# Fitting a nanobody to a mixed polar and nonpolar site on profilin

A surface that mixes nonpolar side chains with charges and exposed backbone poses a chemical problem: a binder must cover the greasy parts without stripping water from polar groups that it cannot pair. Here that surface belongs to profilin from Palpitomonas bilix, and the binder is a 116-residue nanobody. All structures and binding outcomes below come from computation rather than measurement.

Target sequence: MNSWKKLLVERLIEEDGAKGAVIWGLDGSVCACAGMSGSEAEFMEVDRVLEDPAEAKLRGVFLNGERFTVLSAPSGQCLKAICGDVVLTAAKSRTTIIAAMHTVSSDKLITTSGKGAEELAQELRESDC

Starting nanobody: EVQLVESGGGLVQAGGSLGLSCSASGLTDSLKYTGWYRQAPGKQREFVARIFSGGDTNYADTVKGRFTISRDNAKNTVYLQMNSLKPEDTAVYYCSSVDEDLESYWGQGTLVTVSS

Structure prediction before any mutation:
Amino acid sequence: MNSWKKLLVERLIEEDGAKGAVIWGLDGSVCACAGMSGSEAEFMEVDRVLEDPAEAKLRGVFLNGERFTVLSAPSGQCLKAICGDVVLTAAKSRTTIIAAMHTVSSDKLITTSGKGAEELAQELRESDC
Amino acid sequence: EVQLVESGGGLVQAGGSLGLSCSASGLTDSLKYTGWYRQAPGKQREFVARIFSGGDTNYADTVKGRFTISRDNAKNTVYLQMNSLKPEDTAVYYCSSVDEDLESYWGQGTLVTVSS
Repeated sequence: MNSWKKLLVERLIEEDGAKGAVIWGLDGSVCACAGMSGSEAEFMEVDRVLEDPAEAKLRGVFLNGERFTVLSAPSGQCLKAICGDVVLTAAKSRTTIIAAMHTVSSDKLITTSGKGAEELAQELRESDC
Repeated sequence: EVQLVESGGGLVQAGGSLGLSCSASGLTDSLKYTGWYRQAPGKQREFVARIFSGGDTNYADTVKGRFTISRDNAKNTVYLQMNSLKPEDTAVYYCSSVDEDLESYWGQGTLVTVSS
């Protein structure tokens, strides 16, 4: 298991409860994934939203045939979006884009889902990554 | 702070209709959306419907075409009109809102029982 996969599994899946997660390099290469494929289409859509949050707030985020409504998208750094009971969180470090999906039908609050991705991205930024 | 109170639950025969209300009080001007979730005995809570402050709506696939969510801003009340009810719709229905700081609020729930 590479070090990216270990971080993803421990921090995003086990600790934070994501049903799927991916860590991309800024070029769209998949550093690690689980429960999400990290496809080119997924990367391009998440990257599009982070690059142009105003456009995404207007049109939504399209992943795997589903339209997510943007809840929060500060310029260039973070995204939170919702479709049904699935929350998409994405966060950017200097060298990565981290995305995670959570199902929020039980104890987890919809809008607090995905803090693991945000925290990991922040920790990477603090380490100049 | 926001407080939510559901009403309108009850017993209804399959094929019937029922309307639920969610009354909000407190600092309601900051709400991004209000919605409905439901939880049947022994099952996980599931999303039913949501209405955003801008008027957009989402529905779970299992209720599309049968349920309608709407809002009366003057009364700070969100409604869920449930038509063509099935025994599978039996659950406690919870109202939930999220504010602009992404804080969540939940009501106490109202029971809907659909008999066959």

Numbering runs sequentially along each chain instead of following an antibody scheme. Each variant is built from the incumbent, the best design so far, and compared with it. Edits are always to the binder, and profilin residues are labelled as the target's.

## 1. Y33L, L102K and S104G

In CDR1, Y33 rests on target L71. In CDR3, L102 lies against target K80, and S104 grazes target L109, I110 and T111.

This variant is predicted to weaken binding, and it cannot be placed reliably on the target. Losing the aromatic ring may cost packing, and a lysine near target K80 may be repelled.

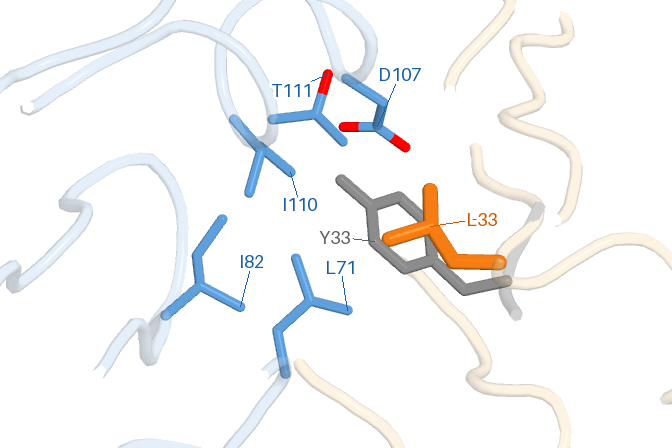
Y33L near target L71, I82 and I110, with the old side chain gray, the new one orange and target residues blue. Only one of the repeated predictions is pictured each time, with dashes for its possible hydrogen bonds; the text goes by what most predictions agree on, which may be fewer bonds.

## 2. K32V and S104Q

Both old residues are peripheral: K32 in CDR1 brushes target L71, and S104 skims target residues 109 to 111.

Predicted affinity is lower, with no dependable binding geometry. The faint original contacts do not explain why.

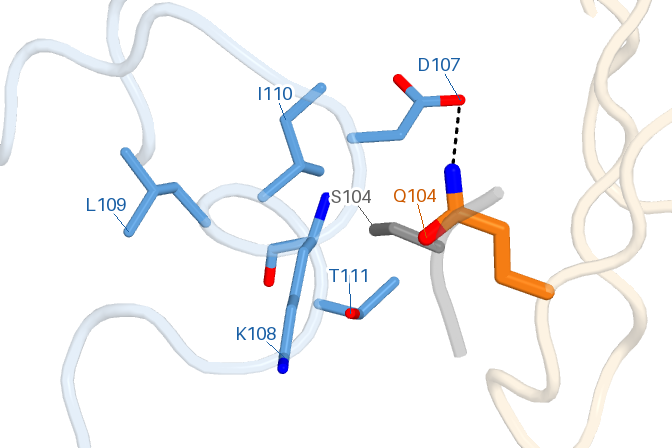
S104Q beside target residues D107 to T111.

## 3. Y33S, L102P and S104A

These edits replace the ring on target L71, the leucine against target K80 and the serine at the edge of the target helix.

The variant ranks worse, and its placement is uncertain. Serine probably leaves target L71 poorly covered, while proline could distort CDR3.

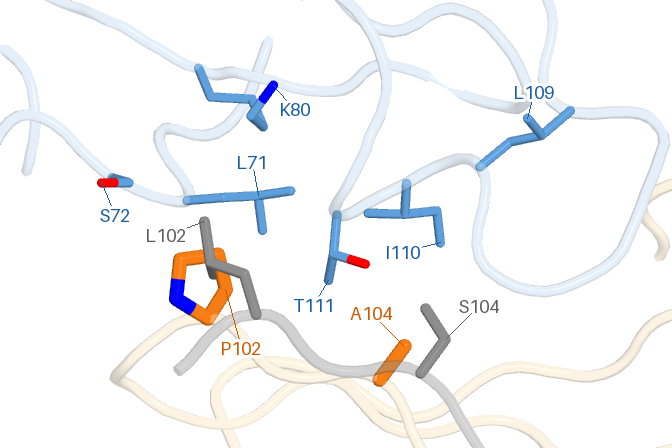
L102P and S104A with target L71, S72, K80 and L109 to T111.

## 4. R50K and S104F

R50 in CDR2 lies along target I82 and hydrogen-bonds to the backbone of target G84. S104 has only its light contact with the helix.

Predicted affinity decreases, and no convincing complex emerges. Lysine keeps the charge but may not reproduce arginine's hydrogen-bonding geometry, or phenylalanine may be too bulky. The starting design remains the incumbent.

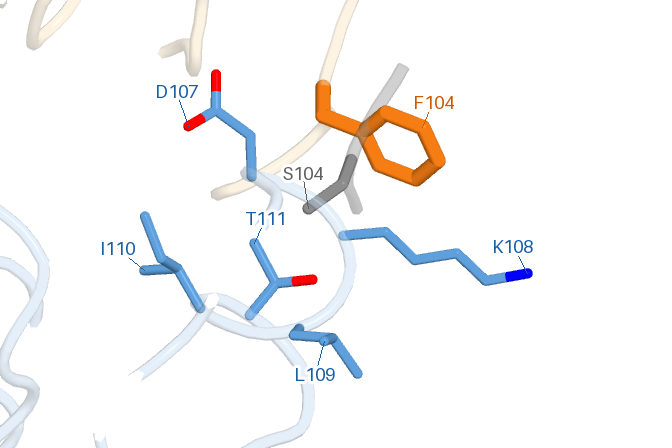
S104F alongside target D107, K108, L109, I110 and T111.

## 5. R50S, L102D and S104N

The edits remove R50 from target I82 and G84, replace the leucine against target K80 with an acid, and put an amide where S104 skims the helix.

Predicted affinity is far higher, and all three edits carry forward. S50 makes no lasting contact, but D102 hydrogen-bonds to target S72 and, through backbone, to target T111. N104 packs against target L109 and I110 and bonds to the latter's backbone, while binder Y33 also reaches target I110. Better anchoring of CDR3 plausibly outweighs the lost arginine contacts.

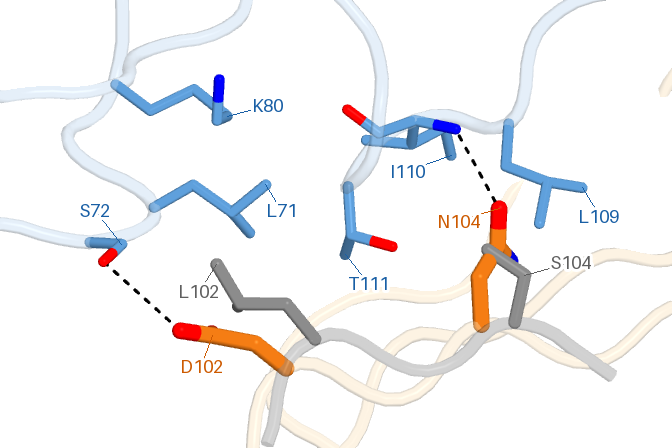
L102D and S104N among target S72, K80, L109, I110 and T111.

## 6. S50R and D102L

Two starting residues return, replacing S50, which has no stable partner, and D102, which bonds to target S72 and T111.

The pair is predicted to be harmful. R50 regains target I82 and G84 and forms a salt bridge with target D107, but L102 merely rests on target T111. Binder Y33 loses target I110, and binder N104 loses target L109. The polar anchoring at 102 seems to matter more than what arginine restores.

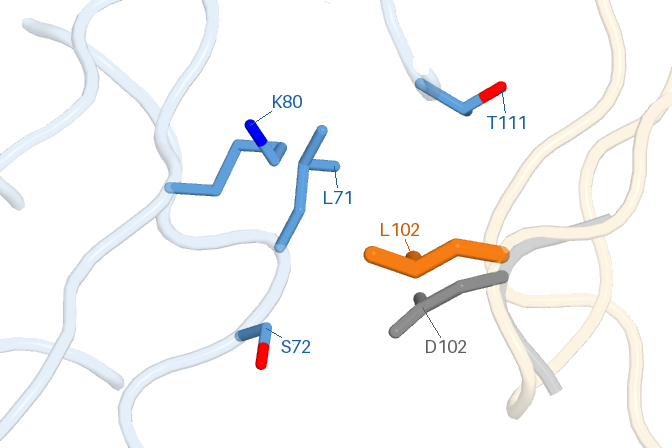
D102L near target L71, S72, K80 and T111.

## 7. S50R and N104P

Arginine again replaces the unengaged S50. Proline replaces N104, which contacts target L109 and I110.

Predicted affinity increases, making this the incumbent. The nanobody shifts: R50 bonds to the backbone of target G84 and pairs with target D107, while P104 sits against target D107 and K108. Framework Y37 gains target S105, S106 and the D107 backbone, although binder K32 loses its hold on target L71.

Since variant 6 also has R50, the difference lies at 102 and 104. Proline may stiffen CDR3 in a shape that suits the helix.

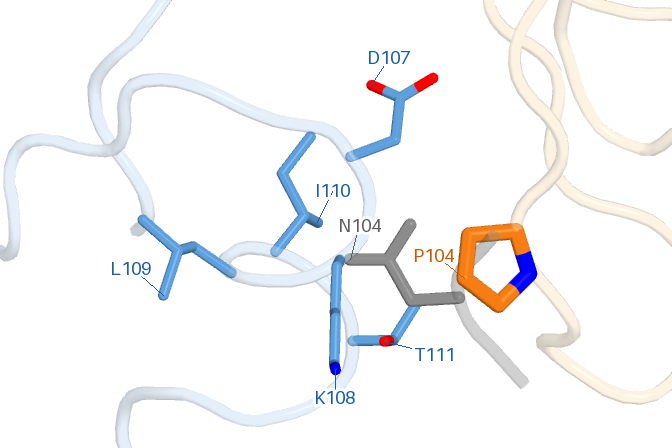
N104P beside target residues D107 to T111.

## 8. Y33F and V98L

Y33 covers target L71 and I110, while V98 in CDR3 contacts target D107 and T111.

Together the edits are predicted to strengthen binding, and both are kept. F33 retains the tyrosine's partners and adds target D107, while L98 keeps only target T111. The ring appears sufficient without its hydroxyl, as suits a largely nonpolar patch, though the gain could come from either edit.

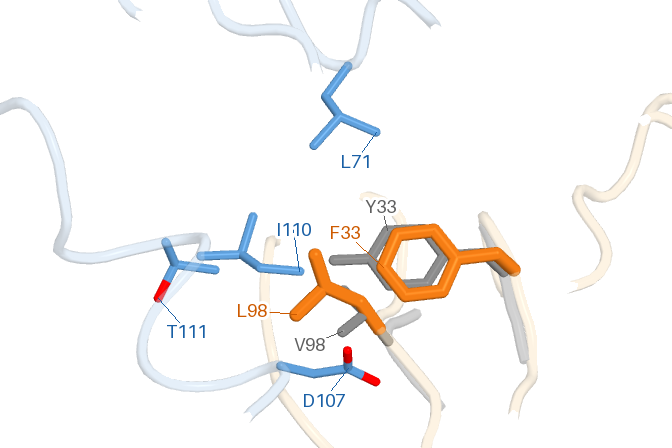
Y33F and V98L with target L71, D107, I110 and T111.

## 9. K32D and D102L

K32 now only brushes target L71, and D102 lies against target T111.

This variant ranks far worse and has no trustworthy pose. Leucine at 102 also features in variant 6, suggesting that aspartate is useful there, but the charge reversal at 32 could be responsible too.

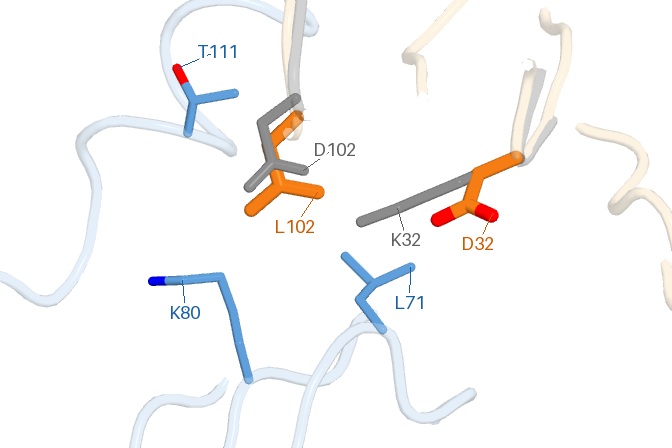
D102L and K32D near target L71, K80 and T111.

## 10. R50Y, N58D and S97R

R50 bonds to target G84 and D107. N58 in CDR2 contacts target C83 and bonds to the backbone of target G84, and S97 in CDR3 makes a backbone hydrogen bond with target D107.

Predicted affinity decreases sharply, and the complex is no longer well defined. Tyrosine cannot form the salt bridge, and the new charges may disturb neighboring hydrogen bonds.

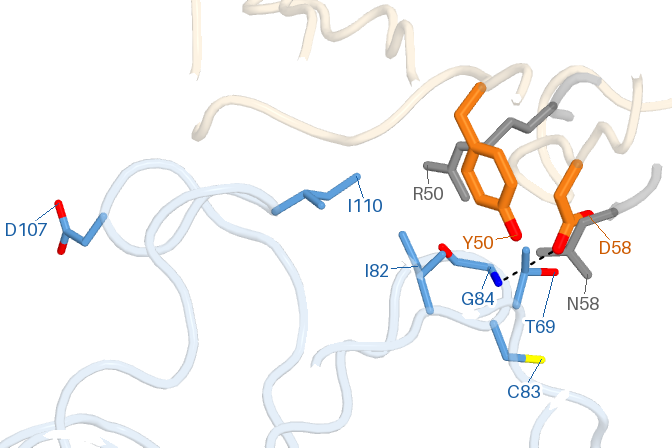
R50Y and N58D with target T69, I82, C83, G84, D107 and I110.

## 11. N58D and P104Q

N58 sits against target C83 and G84, and P104 against target K108.

These edits are predicted to weaken binding. D58 keeps the hydrogen bond to target G84 but loses the packing, and Q104 only skims target L109 and I110. Binder Y37 leaves target S105 and S106, and the R50 salt bridge disappears. Without proline, CDR3 may hold the helix less well.

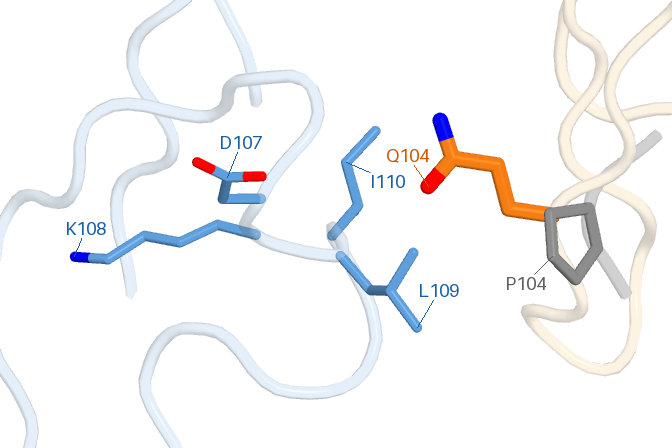
P104Q beside target D107, K108, L109 and I110.

## 12. K32L and N58E

K32 makes its marginal contact with target L71, while N58 packs and hydrogen-bonds at target C83 and G84.

Predicted affinity is much lower. L32 does settle on target L71, and E58 keeps target C83 and the bond to G84. However, the nanobody moves, pulling F33 off target D107 and Y37 off target S105 and S106. Every variant with an acid at 58 has ranked worse, perhaps because target D85 is nearby, although each also carries other edits.

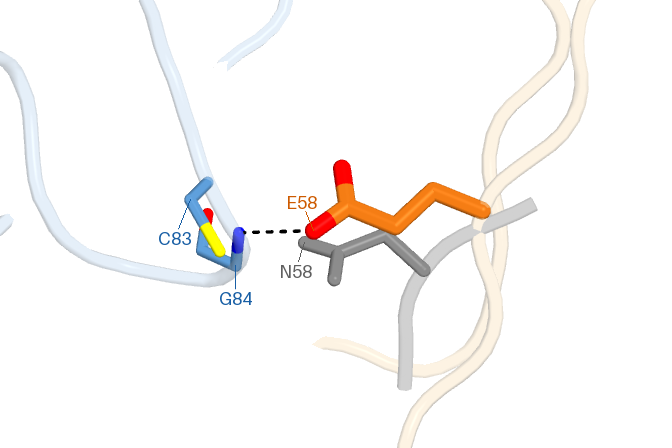
N58E next to target C83 and G84.

## 13. N58Q and S97F

A longer amide replaces N58 at target C83 and G84. An aromatic residue replaces S97, which has the backbone bond to target D107.

The combination is predicted to be helpful and becomes the incumbent. Q58 hydrogen-bonds to target T69 and the backbones of target I82 and G84, and still contacts target C83. F97 hardly meets target D107, and R50 trades its salt bridge for packing on target I82.

Glutamine is the likelier contributor. It has glutamate's reach but is neutral, and it can donate hydrogen bonds as well as accept them.

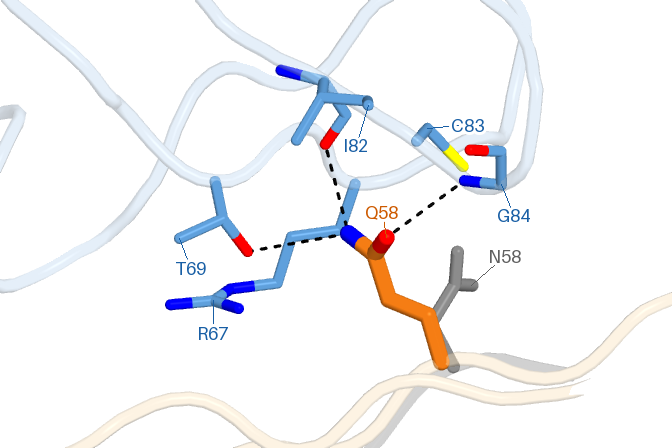
N58Q with target R67, T69, I82, C83 and G84.

## 14. F33P and L98P

F33 spans target L71, D107 and I110, and L98 leans on target T111.

The variant ranks much worse, with no credible placement. Proline removes side-chain reach and a backbone NH at each position, so both packing and loop shape probably suffer.

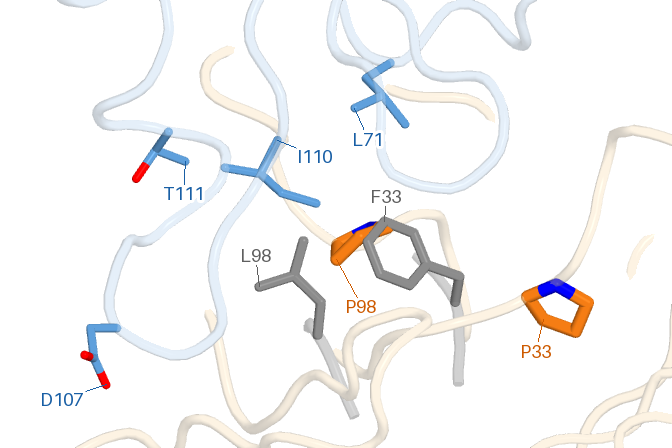
F33P and L98P near target L71, D107, I110 and T111.

## 15. F52G, Q58P and P104I

F52 in CDR2 covers target T69 and I82, Q58 bonds to target T69, I82 and G84, and P104 rests on target D107 and K108.

Predicted affinity decreases steeply, and the binding mode is unresolved. The likely cause is the combined loss of an aromatic surface, a hydrogen-bonding amide and a constraint on CDR3.

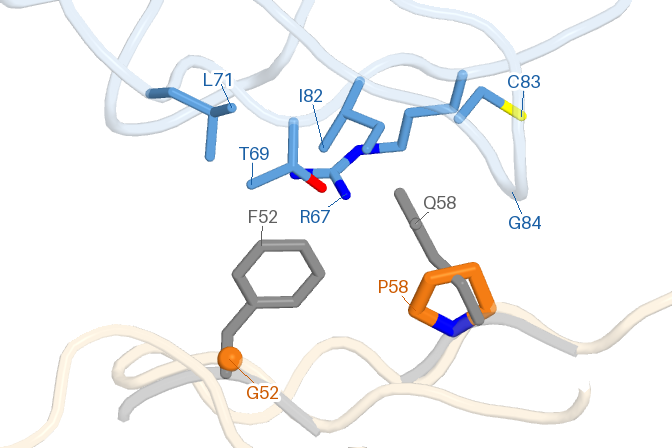
Q58P and F52G, overlaid on the incumbent's pose, with target R67, T69, L71, I82, C83 and G84.

## What this target wants from a binder

Variant 13 is the best overall. It carries Y33F, N58Q, S97F, V98L, L102D and S104P, has a confidently modelled interface and ranks far better than the start.

Final nanobody: EVQLVESGGGLVQAGGSLGLSCSASGLTDSLKFTGWYRQAPGKQREFVARIFSGGDTQYADTVKGRFTISRDNAKNTVYLQMNSLKPEDTAVYYCSFLDEDDEPYWGQGTLVTVSS

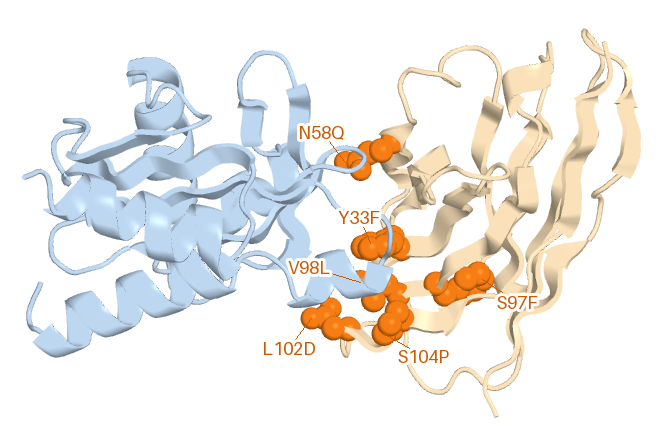
The final complex, with the target pale blue, the binder pale orange and side chains that differ from the start as orange spheres.

The predictions favor aromatic rings over the nonpolar patches, with binder F33 on target L71 and I110, and F52 on target T69 and I82. For the exposed backbone around target G84, they favor a long neutral amide at binder 58, accompanied by R50. Serine at 50 is tolerated in one improved design, so arginine is not indispensable.

Along the target helix, the preferred binder combination is L98 and D102 against target T111, with P104 against target D107 and K108. Unedited binder residues complete the interface: Y37 and S96 hydrogen-bond to target D107, R45 bonds to the backbone of target S105, F47 covers target G84, and D56 pairs with target R67.

The predictions discourage losing the ring at binder 33 or 52, placing an acid at 58, returning leucine to 102, and putting proline at 33, 58, 98 or 102. Because every variant combines edits, these preferences are inferred from combinations, and no single edit's effect is established.